Replacements in a minibinder against a Vibrio acyltransferase

The target was an acyltransferase from Vibrio.

Target sequence: MRELKINISKFAFSVLLRYWKIIYYSYRCKYNIHRTFKFNGTNIILYGDGEINIGQGTYLGSYSSIQAVKGYKITIGKGCQLAQGVRIYSCSNVPDSNFCVEIRTKSDDVYIDDYSWIGANVFIGPGVKIGRNSVVGANSVVTCDIPDNQIWGGVPARLIRTKKT

Starting minibinder: SFSDAELLSVGSSPEEIRAKIAYFKKEFEKYANDIEMQRKLAMIMFFVLALNEMSDDDFEELAKTYFKSLKNVERLSQ

Modelled complex:
């Protein structure tokens, strides 16, 4: 009886995993995703009518999301390491809006160059360009460009140091 | 040929999975302009994908046909 209940639970979990596998195939049909890119977990959400371009050998962890609104694109290079809970958005409300009158929005492209490591739960806002071989520490909020070969972190993210080659 | 119940069986062998895939590809093409048949095929293929373990190659092959059926439903509904 106990082994049967465990087997039923394993079957239900495998159905959940296959559900996400079906969803991920739909992303490959809609967006420009290299065949070697890995959806490295469950609950990864890609959405919007813009372009999403992801290069060879990159992976993205569970509970991450990428939003590309119409007319804009998110580009992620090759060999990138994107951890769980990463948020990459092409559109945001403008903080200086008078929300009593109107909600203004800002949309722009996002670019993450090759071989960059984006830590868990990082937020990357519209218009951000992250340079090649750079690192963003976990739980950071990236609102400005990050040059090549640098380590950044914090809220908002700031330079910690340049990488040593 | 397959009944609906046979298509939805759980625990199919790899050979049975490949036979089901061939059946879906044939029926998809045969009924390419029949919206009700495309809807039925898409529904059954979704459950086959979700309820059965299969190789990555078989999954991709069946998923491709599944999403083609969804596109045909959209096209035929216009």
């Amino acid at each position: 009886m106990r082994e049967l209940k465990i087997n039923i639970s394993k079957f239900a979990f495998s159905v959940l995993l296959r559900y996400w596998k079906i969803i991920y195939y739909s992303y490959r049909c809609k967006y420009n995703i290299h065949r070697t890119f890995k959806f490295n977990g469950t609950n990864i959400i890609l959405y919007g009518d813009g372009e999403i371009n992801i290069g060879q050998g990159t992976y993205l962890g569970s509970y991450s999301s990428i939003q590309a609104v119409k007319g804009y694109k998110i580009t992620i290079g090759k060999g990138c390491q994107l951890a769980q809970g990463v948020r990459i958005y092409s559109c945001s409300n403008v903080p200086d809006s008078n929300f009593c009158v109107e909600i203004r929005t800002k949309s722009d492209d996002v670019y993450i160059d090759d071989y960059s490591w984006i830590g868990a739960n990082v937020f990357i806002g519209p218009g951000v360009k992250i340079g090649r071989n750079s690192v963003v520490g976990a739980n950071s909020v990236v609102t400005c460009d990050i040059p090549d070969n640098q380590i950044w972190g914090g809220v908002p993210a700031r330079l910690i140091r340049t990488k040593k080659t | 040929s397959f009944s609906d119940a046979e298509l939805l069986s759980v625990g199919s062998s790899p050979e049975e999975i490949r036979a089901k895939i061939a059946y879906f590809k044939k029926e998809f093409e045969k009924y390419a302009n029949d919206i009700e048949m495309q809807r039925k095929l898409a529904m059954i293929m979704f459950f086959v994908l979700a309820l059965n373990e299969m190789s990555d190659d078989d999954f991709e092959e069946l998923a491709k046909t599944y999403f083609k059926s969804l596109k045909n439903v959209e096209r035929l509904s216009q």

All structures and outcomes described here are model predictions, and none was measured experimentally.

The first mutant combined S12N and F67N. Binder Ser12 lay in a loop without lasting target contact, while Phe67, in helix 4, rested against target Ile22, Tyr25 and Ser26. The mutant ranked better, and both replacements were kept. Asn67 hydrogen-bonded to target Ser26 and packed against it and Cys29, whereas Asn12 made no lasting contact. Binder Leu51 and Glu60 gained contacts with target Phe11 and Tyr25, respectively, and binder Asn52 lost a backbone hydrogen bond to target Arg18. Pairing an amide with the serine hydroxyl plausibly helped, although neither replacement was tested alone.

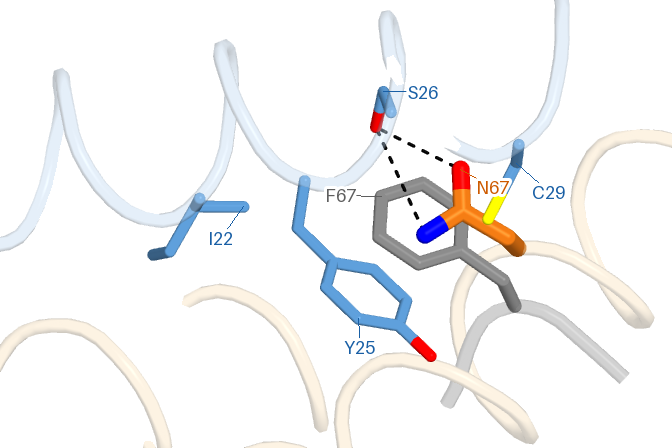
F67N beside target Ile22, Tyr25, Ser26 and Cys29, with the old side chain gray, the new one orange and target residues blue. In every panel, a dashed line is a polar contact in that particular model; only those that persist from model to model count as bonds in the text.

L49E replaced a leucine in binder helix 3 that lay against target Ile22. Predicted affinity fell sharply, and the mutant was discarded. It could not be placed reliably on the target, probably because a carboxylate is costly to bury against a hydrocarbon side chain.

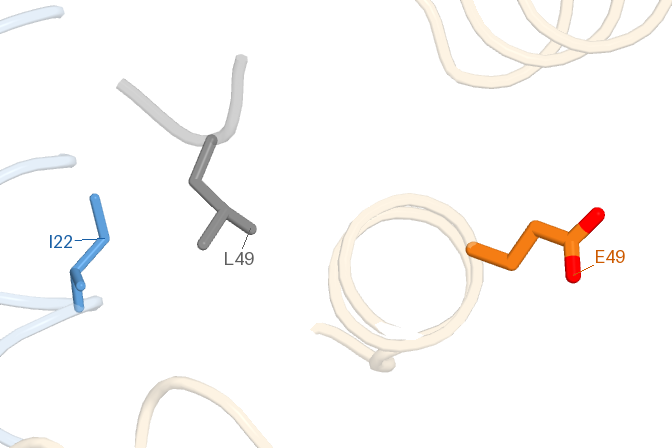
L49E near target Ile22, overlaid on the earlier design's pose.

The next mutant paired L49W with E60N, altering the same leucine and the helix 4 glutamate that touched target Tyr25. It ranked far worse than the best design so far and was dropped. No dependable binding pose emerged. Tryptophan may have been too bulky for the space beside target Ile22, but its effect could not be separated from that of Asn60.

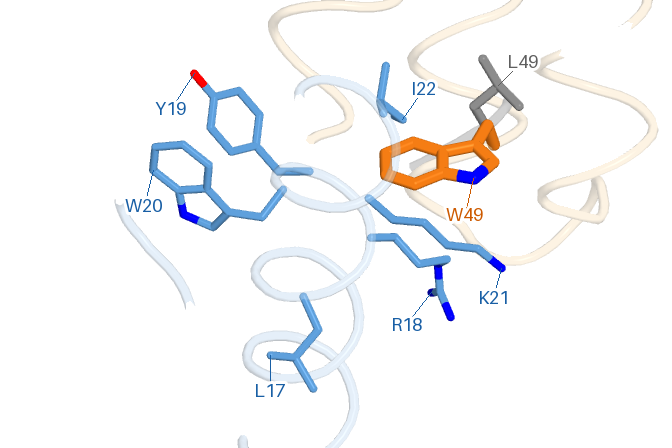
L49W with target residues Leu17 through Ile22, overlaid on the earlier design's pose.

A50P and N67L were introduced together. The backbone of binder Ala50, in helix 3, hydrogen-bonded to target Arg18, and binder Asn67 to target Ser26. A large fall in predicted affinity ruled the pair out. The pose was uncertain, and either replacement could have been responsible: proline can distort a helix, and leucine has no polar group to offer the serine.

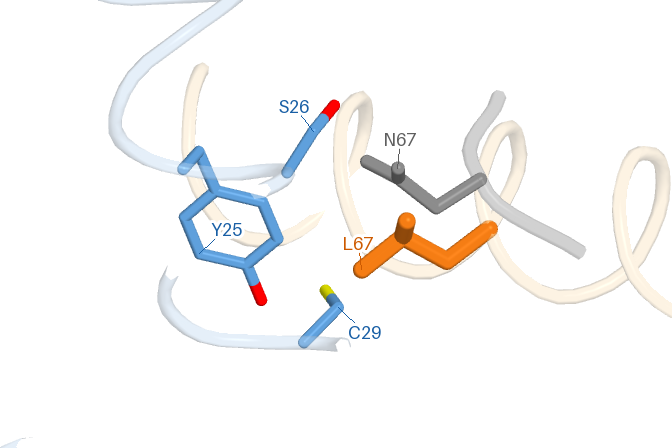
N67L near target Tyr25, Ser26 and Cys29, overlaid on the earlier design's pose.

Another mutant carried R18K and E53P. The binder's own Arg18, in helix 2, had no persistent target contact, and its loop residue Glu53 only grazed the target's Arg18. Predicted affinity rose, making this the best design so far. Binder Lys18 stayed off the interface, while Pro53 packed against the target arginine. Proline may have supplied a nonpolar surface and stiffened the loop between helices 3 and 4, though a contribution from Lys18 was not excluded.

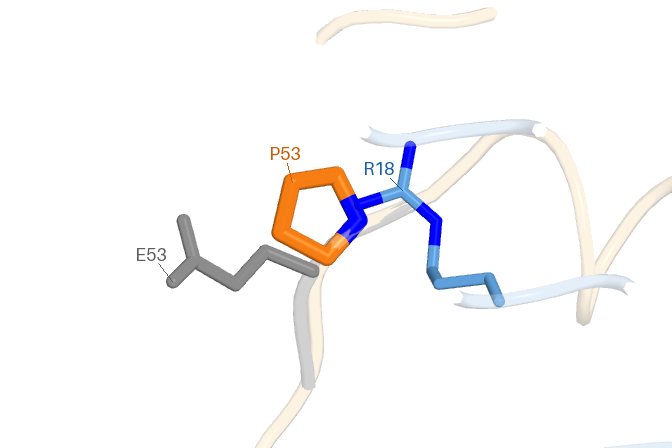
E53P beside target Arg18.

K71F replaced a lysine in binder helix 4 that brushed target Cys29. The ranking was essentially unchanged, so the lysine stayed. Phe71 formed no lasting contact, suggesting that this position lay too far toward the edge for added hydrophobic surface to help.

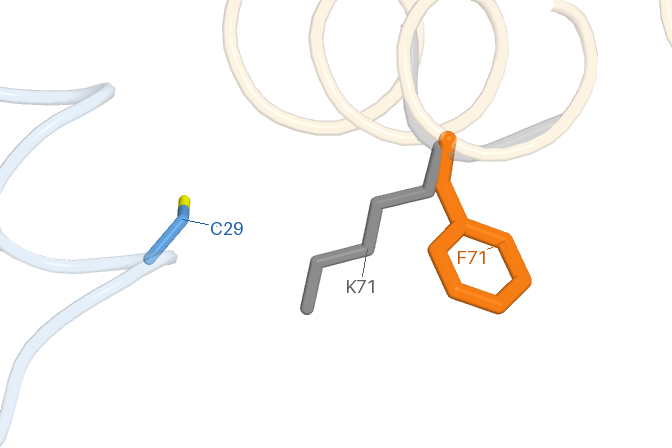
K71F near target Cys29.

F59Y and N67T both altered binder helix 4, where Phe59 lay against target Lys21 and Ile22 and Asn67 hydrogen-bonded to target Ser26. This mutant ranked far worse and was not kept. Its placement on the target was unreliable. The added hydroxyl at position 59 might have fitted poorly, or the shorter threonine might have failed to reach the serine.

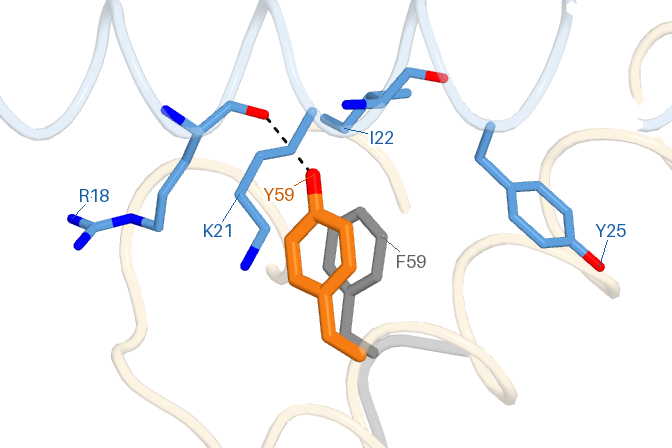
F59Y among target Arg18, Lys21, Ile22 and Tyr25, overlaid on the earlier design's pose.

Y66H replaced a tyrosine in binder helix 4 that leaned on target Ile22. Predicted affinity dropped steeply, and the tyrosine was retained. His66 had no stable target contact, and neighboring Asn67 lost its hydrogen bond to target Ser26. The smaller, more polar ring apparently could neither cover the isoleucine nor hold this stretch of helix in position.

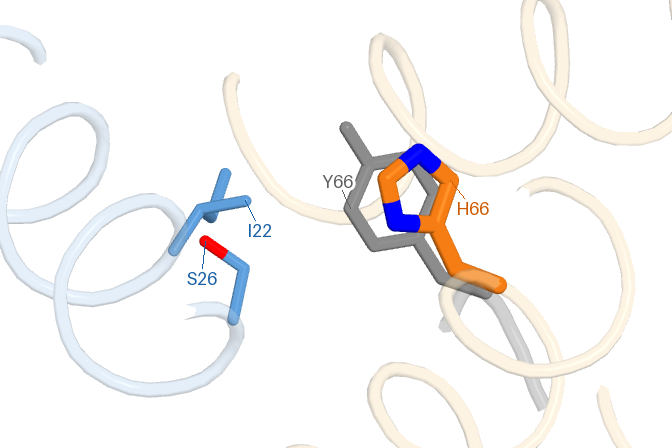
Y66H near target Ile22 and Ser26.

L49M was combined with A63F. Binder Leu49 contacted target Ile22, and Ala63, in helix 4, contacted target Tyr25. The mutant ranked about level with the best design so far and was not adopted. Met49 preserved the Ile22 contact, consistent with a site suited to nonpolar side chains of moderate size. Phe63 spread across target Ile22, Tyr25, Ser26 and Cys29, and target Tyr25 gained packing from binder Phe59 and a hydrogen bond from Glu60. However, binder Tyr66 lost target Ile22, and Asn67 lost both its packing and its hydrogen bond with target Ser26. The gains and losses seemed to cancel.

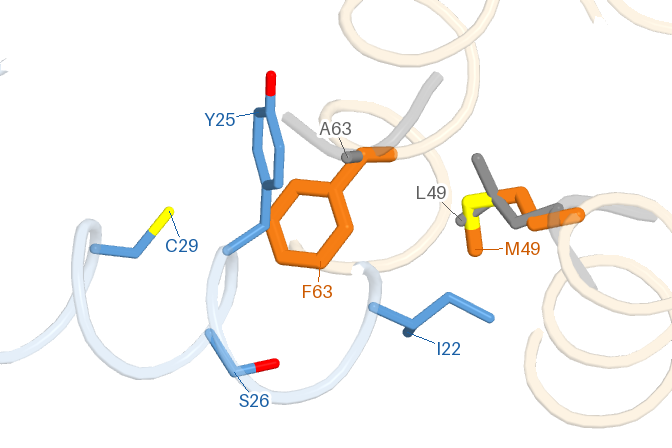
A63F and L49M with target Ile22, Tyr25, Ser26 and Cys29.

F59Y was then made alone, adding a hydroxyl to the binder ring that lay against target Lys21 and Ile22. The result ranked far worse, and Phe59 remained. Again no reliable pose was found. The hydroxyl probably clashed or was buried without a partner. This replacement was enough to account for the earlier outcome with N67T, leaving the effect of threonine unknown.

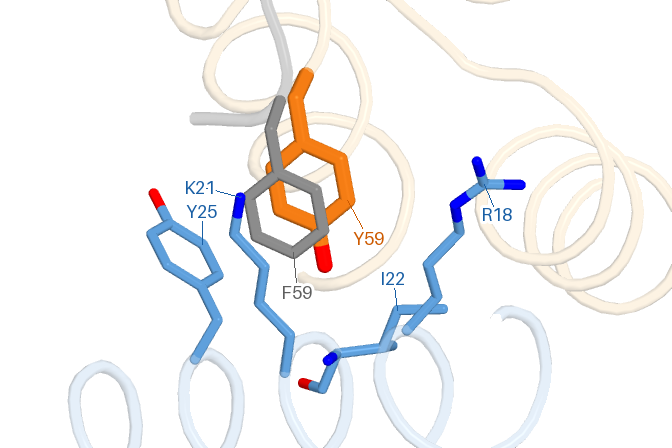
The single replacement F59Y among target Arg18, Lys21, Ile22 and Tyr25.

A50L enlarged the binder alanine whose backbone hydrogen-bonded to target Arg18. Predicted affinity rose, and the replacement was carried forward. Leu50 kept the hydrogen bond and added packing against target Val15, Tyr19 and Ile22. It appeared to fill a hydrophobic patch that alanine could not reach, while remaining well suited to a helix.

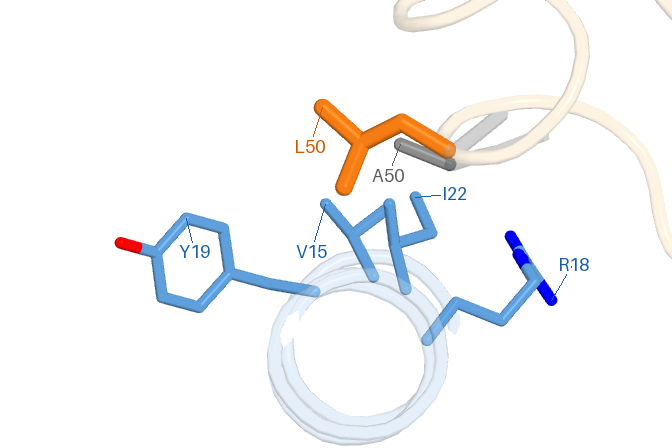
A50L with target Val15, Arg18, Tyr19 and Ile22.

In the following mutant, L51D accompanied E60L. Binder Leu51, in helix 3, by now only skimmed target Arg18, and Glu60 lay against target Tyr25. The pair ranked far worse and was set aside. Asp51 still skimmed the arginine and Leu60 still packed against the tyrosine, so the contacts did not explain the decline. Aspartate might have destabilized the binder's helix, but it was not tested separately.

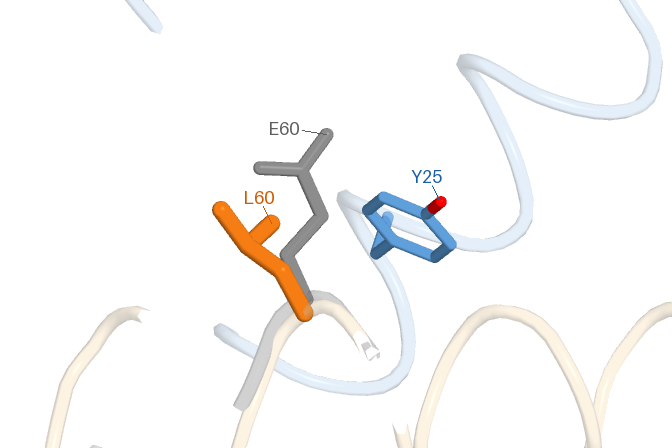
E60L beside target Tyr25.

L50F placed an aromatic ring where binder Leu50 touched target Val15, Tyr19 and Ile22. Predicted affinity fell substantially, so leucine was kept. Phe50 retained the contacts with Val15 and Tyr19 and the backbone hydrogen bond to target Arg18, but no longer met Ile22. The flat, rigid ring probably matched the patch less well than a branched aliphatic chain.

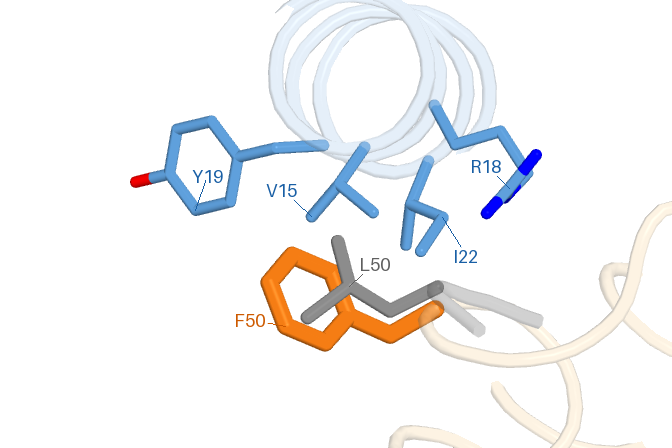
L50F with target Val15, Arg18, Tyr19 and Ile22.

E60H exchanged the binder glutamate lying against target Tyr25 for histidine. Predicted affinity hardly moved, and the best design so far stood. His60 packed against the tyrosine and also hydrogen-bonded to it. That bond may have offered little advantage over bonding to water.

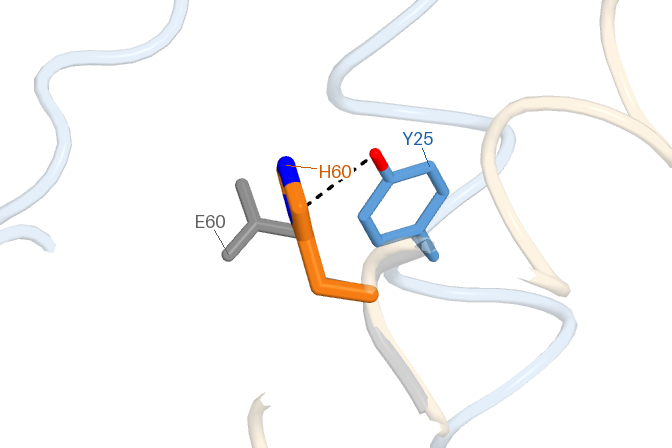
E60H beside target Tyr25.

E60P put proline at the same binder position against target Tyr25. The mutant ranked about the same and was not taken up. Pro60 maintained the packing, while binder Asp56 lost its salt bridge to target Lys21. Proline may have been tolerated because the position lay early in helix 4, and the salt bridge appeared dispensable in this mutant.

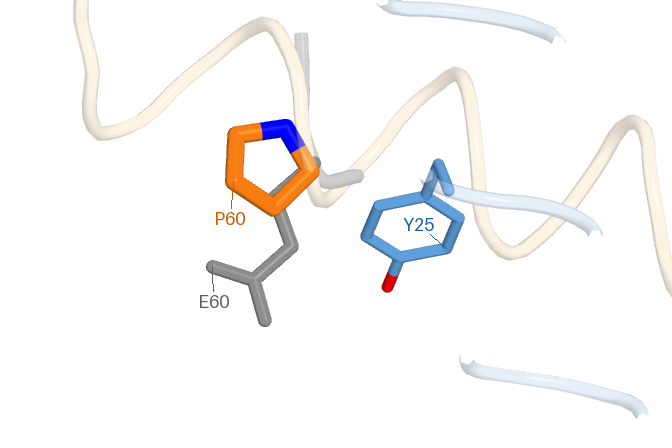
E60P beside target Tyr25.

The best design overall carried S12N, R18K, A50L, E53P and F67N. It ranked far better than the starting design, and its interface was predicted with confidence.

Final minibinder: SFSDAELLSVGNSPEEIKAKIAYFKKEFEKYANDIEMQRKLAMIMFFVLLLNPMSDDDFEELAKTYNKSLKNVERLSQ

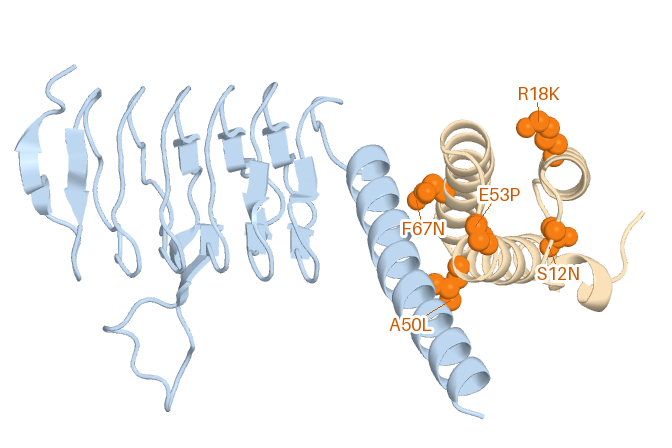
The whole final complex, with the target pale blue, the binder pale orange and side chains that differ from the start as orange spheres.

The predictions favored a close-fitting hydrophobic surface around Ile22 on the target's helical face, supplied by binder Phe46, Leu49, Leu50, Phe59 and Tyr66. Position 49 suited leucine and, in a double mutant, methionine. Position 50 suited leucine, which also reached target Val15 and Tyr19, while positions 59 and 66 favored phenylalanine and tyrosine, respectively. Around this core, the preferred design held target Arg18 with Pro53 and the backbone of Leu50, paired Asp56 with target Lys21, and offered the small polar amide of Asn67 to target Ser26. Binder Glu60, Ala63 and Lys64 lined target Tyr25, with position 60 also accepting histidine or proline.

The clearest changes to avoid were a negative charge at binder position 49, phenylalanine at 50, an added hydroxyl at 59 and histidine at 66. Mutants with added bulk at 63 or 71 brought no predicted gain. Overall, the predictions favored side chains that fitted precisely around target Ile22 and left their neighbors' contacts intact.